How do you grip a patch of protein built largely from prolines, threonines and methionines? This site, on a flavoprotein from Tsukamurella, mixes those side chains with leucines, loop backbone and a few acids. A binder has to cover the greasy parts without leaving the polar groups stranded away from water. Here the job falls to a 72-residue minibinder. All structures and binding effects below are computed predictions, not experimental findings.

The target: MSRPTLYLIGCASPPVLQMHEWVDRAQEAGWAACVILSEAAATWLTSDQLRHLEESTGHPVRSGPRSPFEPDPLPPAHAAVGVPVTFATLNKIATGVTDTIPVGKVCELAGSGLPVALVPRFHEANMTHPQLPLSMTALSTMGIRVAPTGDADDETFDREFDKALAWLRESL

The starting binder: SRRRRRKIAIAKRFARRFRENGVFADVSDELWDRIERALEDGDKDELEDLIDAARDNPPLHWLLELLARYLD

Predicted complex (target, then binder):
Amino acid sequence: MSRPTLYLIGCASPPVLQMHEWVDRAQEAGWAACVILSEAAATWLTSDQLRHLEESTGHPVRSGPRSPFEPDPLPPAHAAVGVPVTFATLNKIATGVTDTIPVGKVCELAGSGLPVALVPRFHEANMTHPQLPLSMTALSTMGIRVAPTGDADDETFDREFDKALAWLRESL
Amino acid sequence: SRRRRRKIAIAKRFARRFRENGVFADVSDELWDRIERALEDGDKDELEDLIDAARDNPPLHWLLELLARYLD
């Protein structure tokens, strides 16, 4: 069996600047990686960084809406990881507001019964937002794993990404 | 310390947002009282026991793992 395809979906939070690291770890773990970025996250990476991701994965980086008349340039995924997801993206996934490529792909894959994990990074002030309990319950119902990262430091974020990769492999 | 007390207050408010949400109505008041006491006291061993007890309730398990780390 060829390597399963993993979508790495990156949103506009600082860990997205290390997407090359997340790709490397996924490929070392036996995945064929494809990168999807929110439009905002894509503006944070240089042209050289985007080209490097494309060279490393062998696939174009998806970051904007696709014409309905063009085929999806990425192969079908077997799993997805959101690394990182913002508070906004987390809640949009949970509420079905699929107005961006990252949210749409996560909802589509989870709805198809494929394993999805999210590694969020969000400000401490959002921990008490009344939407968060509703979102966590909805994400659980969708079968989505959410790492307990919140506003965690980089070391904890890195460990939680590795745990998410392991969980995705076990879930295939 | 003032920072420690602030973090405990945030953690307790975070837990109360979950407790007050009707989707958690099946979680007993006794369990919530244990959670809030463990957060107030910084009782790491009790938080670990609570995490284990919540393993079949993924949103509660997520909350407890996050709060244990947040207060560590």

At the outset, binder helix 1 lays F14 and F18 on the target's M127, L132, P133 and M136, while helix 4 brings W62 and L66 against the target loop around P148. Binder residues R6 and Y70 make polar contacts with the target's E124. Each round alters the parent sequence, meaning the best design so far, and is judged against it.

## Round 1: V23A and W62M

In terms of predicted binding, V23A with W62M is a large step backward. In the parent, loop residue V23 rests on the target's T137. W62 covers the target's L132, M136, V146 and P148 and hydrogen bonds to the backbone of A147. Alanine has less reach, and methionine lacks both the broad ring and its NH donor. The variant has no reliable bound structure, and either change could be responsible.

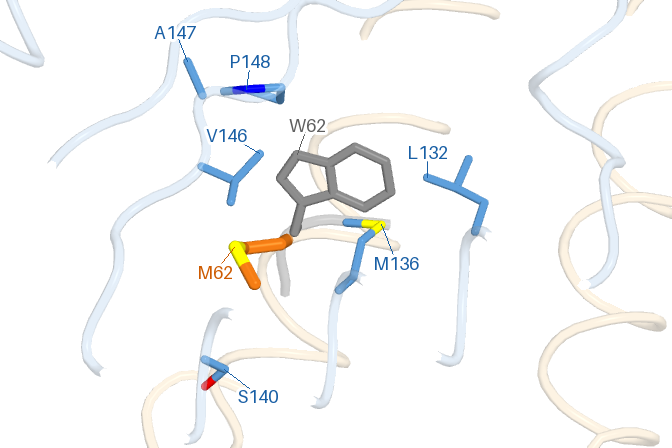
W62M near target L132, M136, A147 and P148, with the old side chain gray, the new one orange and target residues blue. Throughout, dashed lines are the polar contacts of just the one model drawn; only those that persist from model to model count as bonds in the text.

## Round 2: R13G

For R13G, the predicted outcome is a large loss of affinity. R13, in helix 1, lies against the target's T128. Glycine removes that side chain and tends to loosen helices, and either effect might explain why the binder can no longer be placed with confidence.

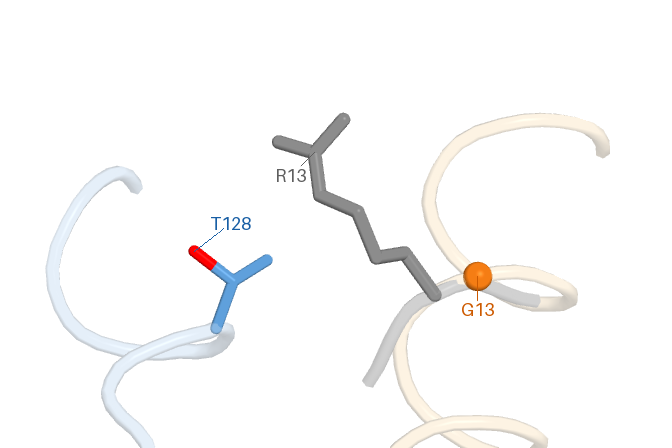
R13G beside target T128.

## Round 3: F14L and W62L

Next come F14L and W62L, which together are expected to reduce binding sharply. F14 contacts the target's M127 and L132, and W62 meets L132 from the other helix. Leucine keeps both positions hydrophobic, yet no convincing complex emerges. Greasiness alone appears insufficient at one or both.

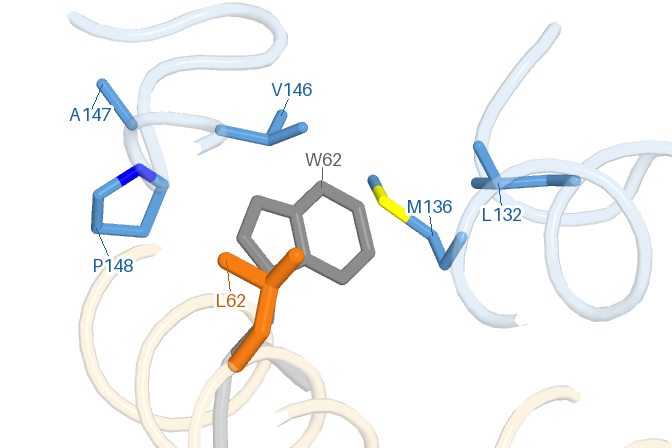
W62L among target L132, M136, V146, A147 and P148.

## Round 4: R13N

As far as modelled binding goes, R13N is a major setback. Asparagine is polar but short and uncharged, a poor substitute for the long chain that arginine lays on the target's T128. Like glycine, it is also a weak helix former. With the binding mode uncertain, these remain possible reasons only.

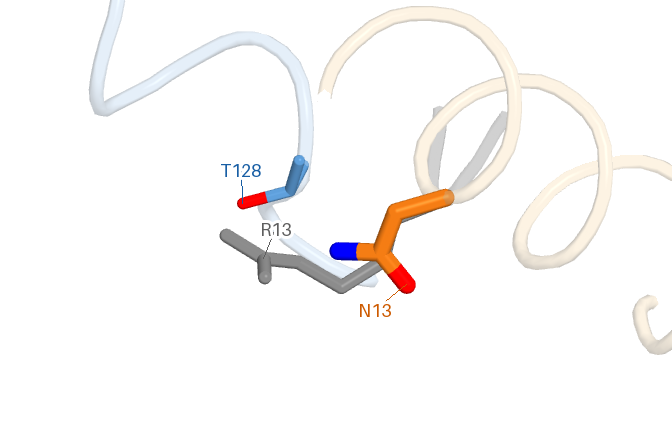
R13N next to target T128.

## Round 5: R69I

With R69I, the prediction is a gain of affinity. The arginine in helix 4 only grazes the target's P148 and T156, whereas isoleucine settles against both. A compact hydrocarbon plausibly suits a proline ring and a threonine methyl better than a flexible, charged chain does. R69I enters the parent sequence.

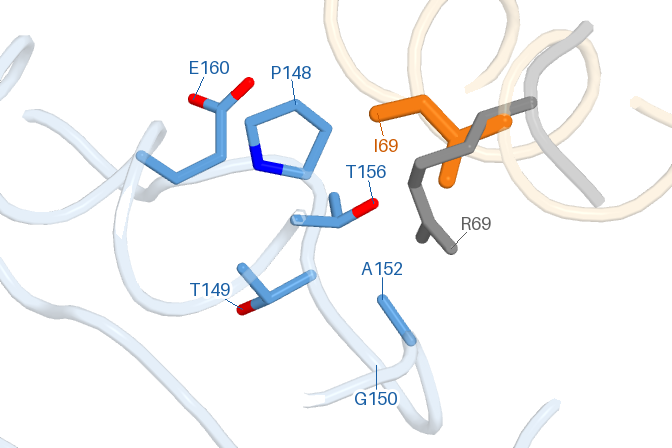
R69I with target P148, A152, T156 and E160.

## Round 6: N21Y and F24I

Turning to N21Y and F24I, the predicted call is reduced binding. Both sit in a binder loop. Y21 keeps asparagine's contacts with the target's P133 and L134, and adds packing and a backbone hydrogen bond at P130. I24, however, gives up phenylalanine's light touch on the target's P133 and T137, and binder P59 loses the target's M136 and T137. The losses may outweigh the gains, and neither change is kept.

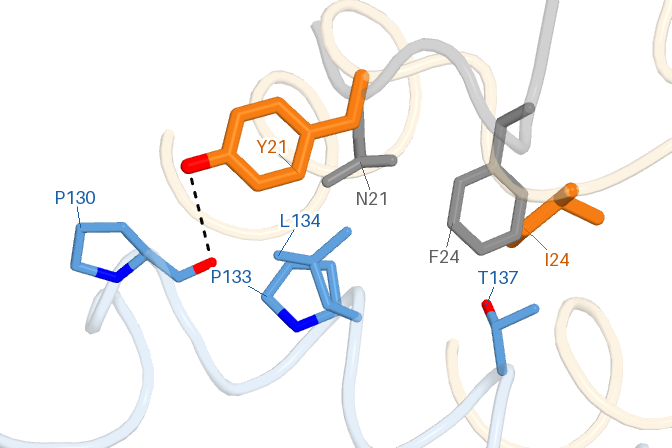
N21Y and F24I near target P130, P133, L134 and T137.

## Round 7: L67V and I69K

In computed binding, L67V with I69K is a step down from the parent. K69 still contacts the target's P148 and T156 and forms a salt bridge with E160, but it also approaches the target's positive R159 and K163. Repulsion could cancel the benefit of the bridge. Nearby in helix 4, V67 loses leucine's faint contact with the target's M127, so the lysine cannot be singled out.

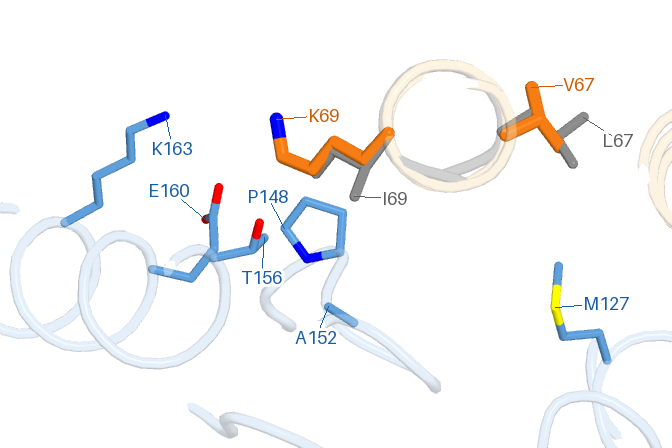
I69K and L67V with target M127, P148, T156, E160 and K163.

## Round 8: R17F

R17F brings a steep predicted loss of affinity. From helix 1, R17 leans on the target's T128 and hydrogen bonds to its backbone. Phenylalanine cannot make that bond, and its rigid ring may be awkward to fit here, though there is no dependable structure in which to check.

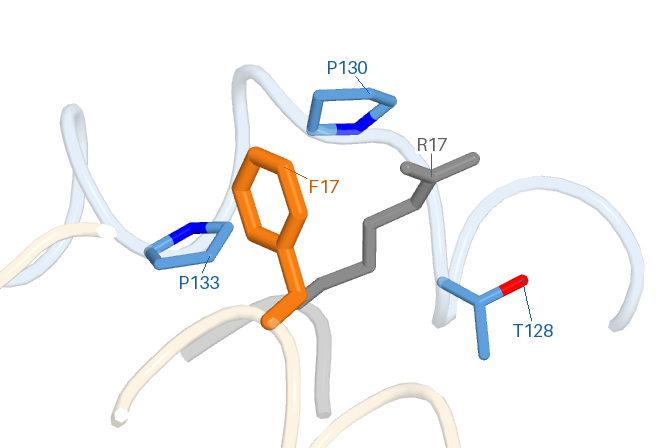
R17F facing target T128, P130 and P133.

## Round 9: I69L

Now consider I69L, which is expected to weaken binding greatly. Leucine touches the target's P148 and T156 just as isoleucine does, and the only contact lost is elsewhere, between binder V23 and target T137. Isoleucine's branching may fit better, but the contacts do not explain so large a drop.

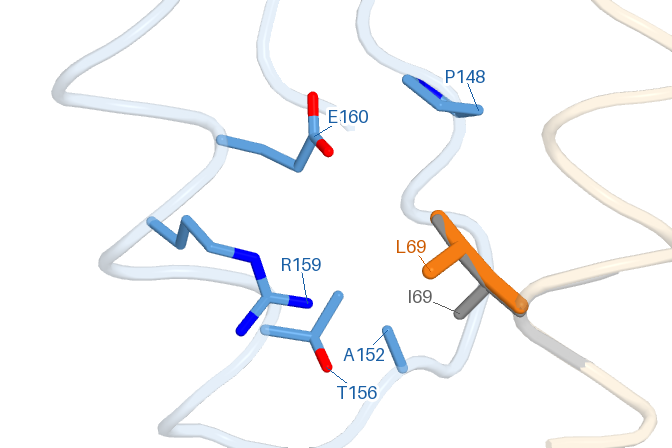
I69L near target P148, A152 and T156.

## Round 10: F14Y

For predicted binding, F14Y falls far behind the parent. The ring stays on the target's M127 but leaves L132, and the new hydroxyl hydrogen bonds to the target's D151. The binder shifts: its R17 loses the bond to target T128, and its F18 and N21 come off target P133. Satisfying one hydroxyl seems to cost several established contacts.

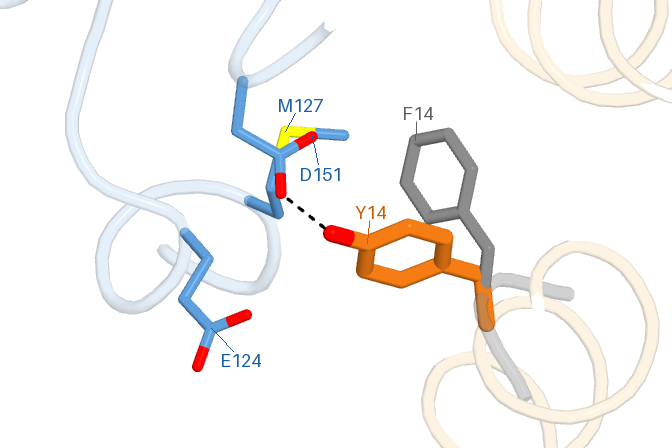
F14Y with target E124, M127 and D151, the old binder overlaid on the new pose.

## Round 11: Y70F

The computed result for Y70F is a severe loss of affinity. Y70, in helix 4, hydrogen bonds to the target's E124 and lies against both E124 and M127. Phenylalanine holds no stable contact, and the binder moves, pulling its F14 from target L132 and its F18 from target P133. The hydroxyl probably helps fix the binder's orientation.

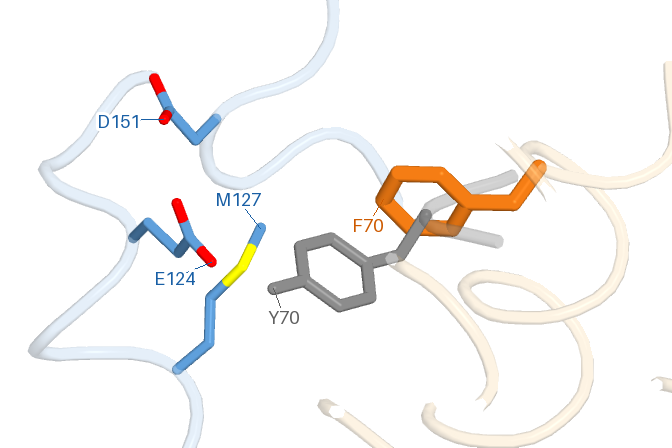
Y70F beside target E124, M127 and D151.

## Round 12: F18Y and L66R

Taken together, F18Y and L66R are predicted to leave binding about the same. Y18 stays on the target's P133 and adds a hydrogen bond to the backbone of M127. R66 retains leucine's contacts with the target's M127 and P148, bonds to the backbone of T149 and forms a salt bridge with D151.

Against that, binder F14 leaves target L132, and binder R17 loses its backbone bond. New polar contacts must also pay for shedding water, which may help explain the draw. The parent stands.

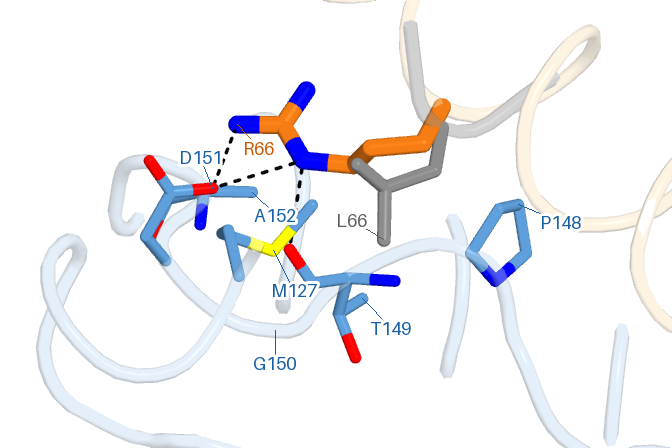
L66R among target M127, P148, T149 and D151.

## Round 13: R17V

In terms of modelled binding, R17V is an improvement on the parent. Valine gives up the hydrogen bond to the target's T128 but still sits against that residue and now reaches P133. Binder F18 gains target L132, and binder F24 gains target P133. The hydrogen bond is evidently dispensable, so phenylalanine's trouble at this position was more likely size or shape. R17V is carried forward with R69I.

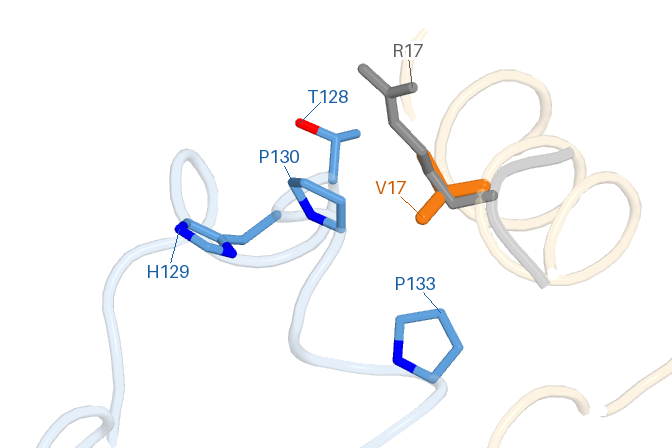
R17V against target T128, H129, P130 and P133.

## Round 14: I10P

For I10P, the forecast is a large drop in affinity. I10 only brushes the target's E124 and T128, and proline still brushes E124. But proline lacks the backbone NH that a helix needs. Distortion of helix 1 could explain why binder R6 loses its salt bridge to target E124.

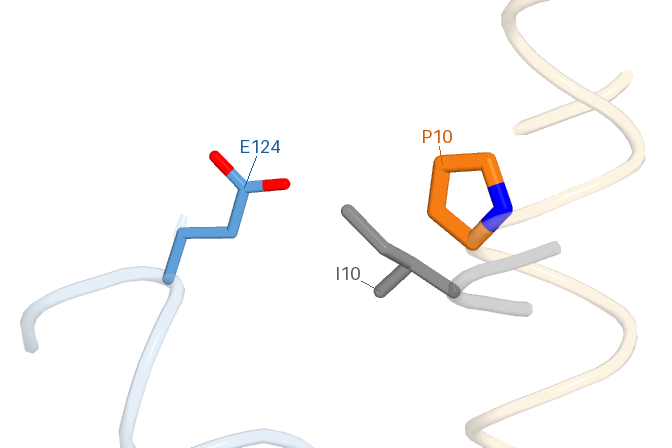
I10P near target E124.

## Round 15: I10M and R13K

Looking at I10M with R13K, the predicted call is enhanced binding. Both remain marginal to the interface, with M10 just reaching the target's E124 and K13, like the arginine before it, skimming T128. Binder F14 trades target L132 for T128, while binder P59 and Y70 each lose a contact. None of this clearly explains the gain, and neither change can take sole credit. Both join the parent sequence.

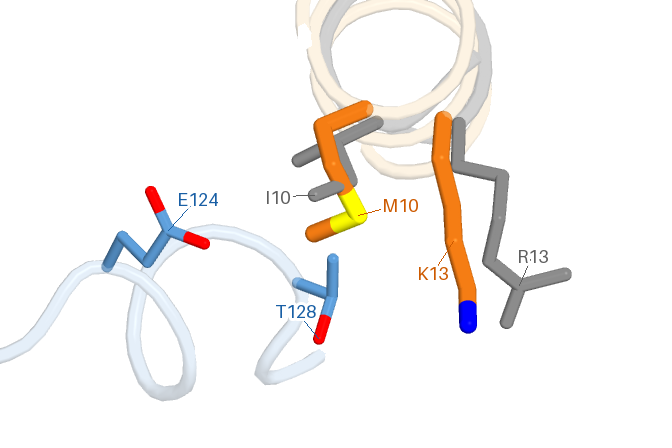
I10M and R13K alongside target E124 and T128.

## Round 16: N21S

In expected binding, N21S is neither a clear gain nor a clear loss. The smaller serine keeps the target's P133 but lets go of L134. Binder V23 replaces binder F24 on target P133, and binder P59 regains target S140. These exchanges appear to balance, and N21 stays.

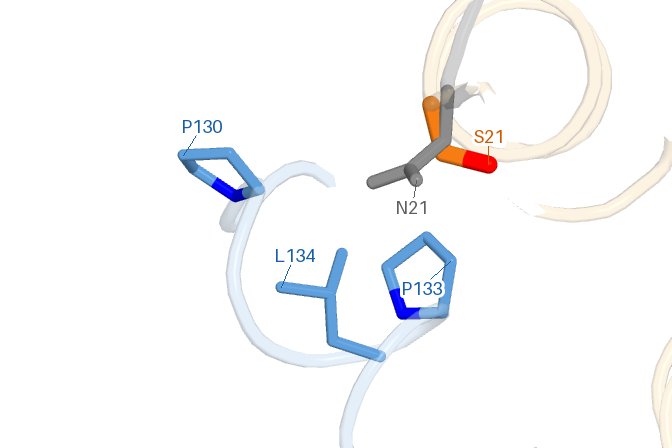
N21S with target P130, P133 and L134.

## The resulting design

The best design overall carries I10M, R13K, R17V and R69I. It is predicted to bind far better than the starting binder, and its interface is modelled with confidence.

Its sequence: SRRRRRKIAMAKKFARVFRENGVFADVSDELWDRIERALEDGDKDELEDLIDAARDNPPLHWLLELLAIYLD

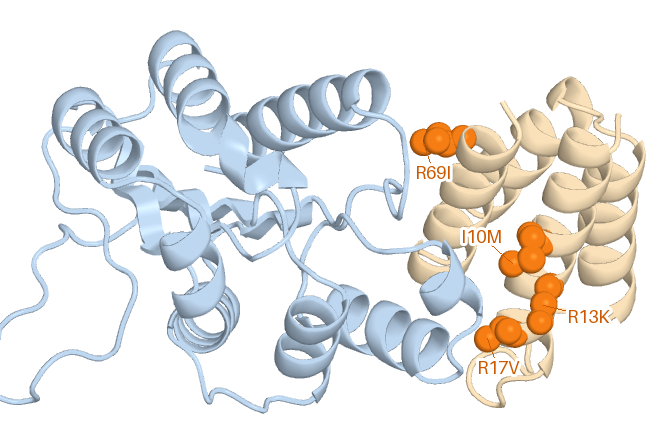
The whole final complex, with the target pale blue, the binder pale orange and side chains that differ from the start as orange spheres.

## What this target wants

The predictions favor an aromatic core on the binder. F14 covers the target's M127 and T128, F18 covers its L132 and P133, and W62 spans its L132, M136, V146 and P148 while bonding to loop backbone. Beside that core, they prefer compact, beta-branched side chains against the target's proline and threonine pairs: binder V17 on T128 and P133, and binder I69 on P148 and T156.

The target's E124 is best served by keeping binder R6 and the hydroxyl of Y70. Binder position 13 seems to want a long, positive, helix-friendly residue, while position 21 accepts asparagine or serine.

In the binder, the predictions argue against proline at 10, glycine or asparagine at 13, tyrosine at 14, phenylalanine at 17 and leucine at 69. Replacing W62 also looks risky, although it is only tried alongside other changes. Be wary of counting on extra hydrogen bonds or salt bridges: here, the variants whose new side chains add them also lose packing elsewhere, and none is predicted to bind better than its parent.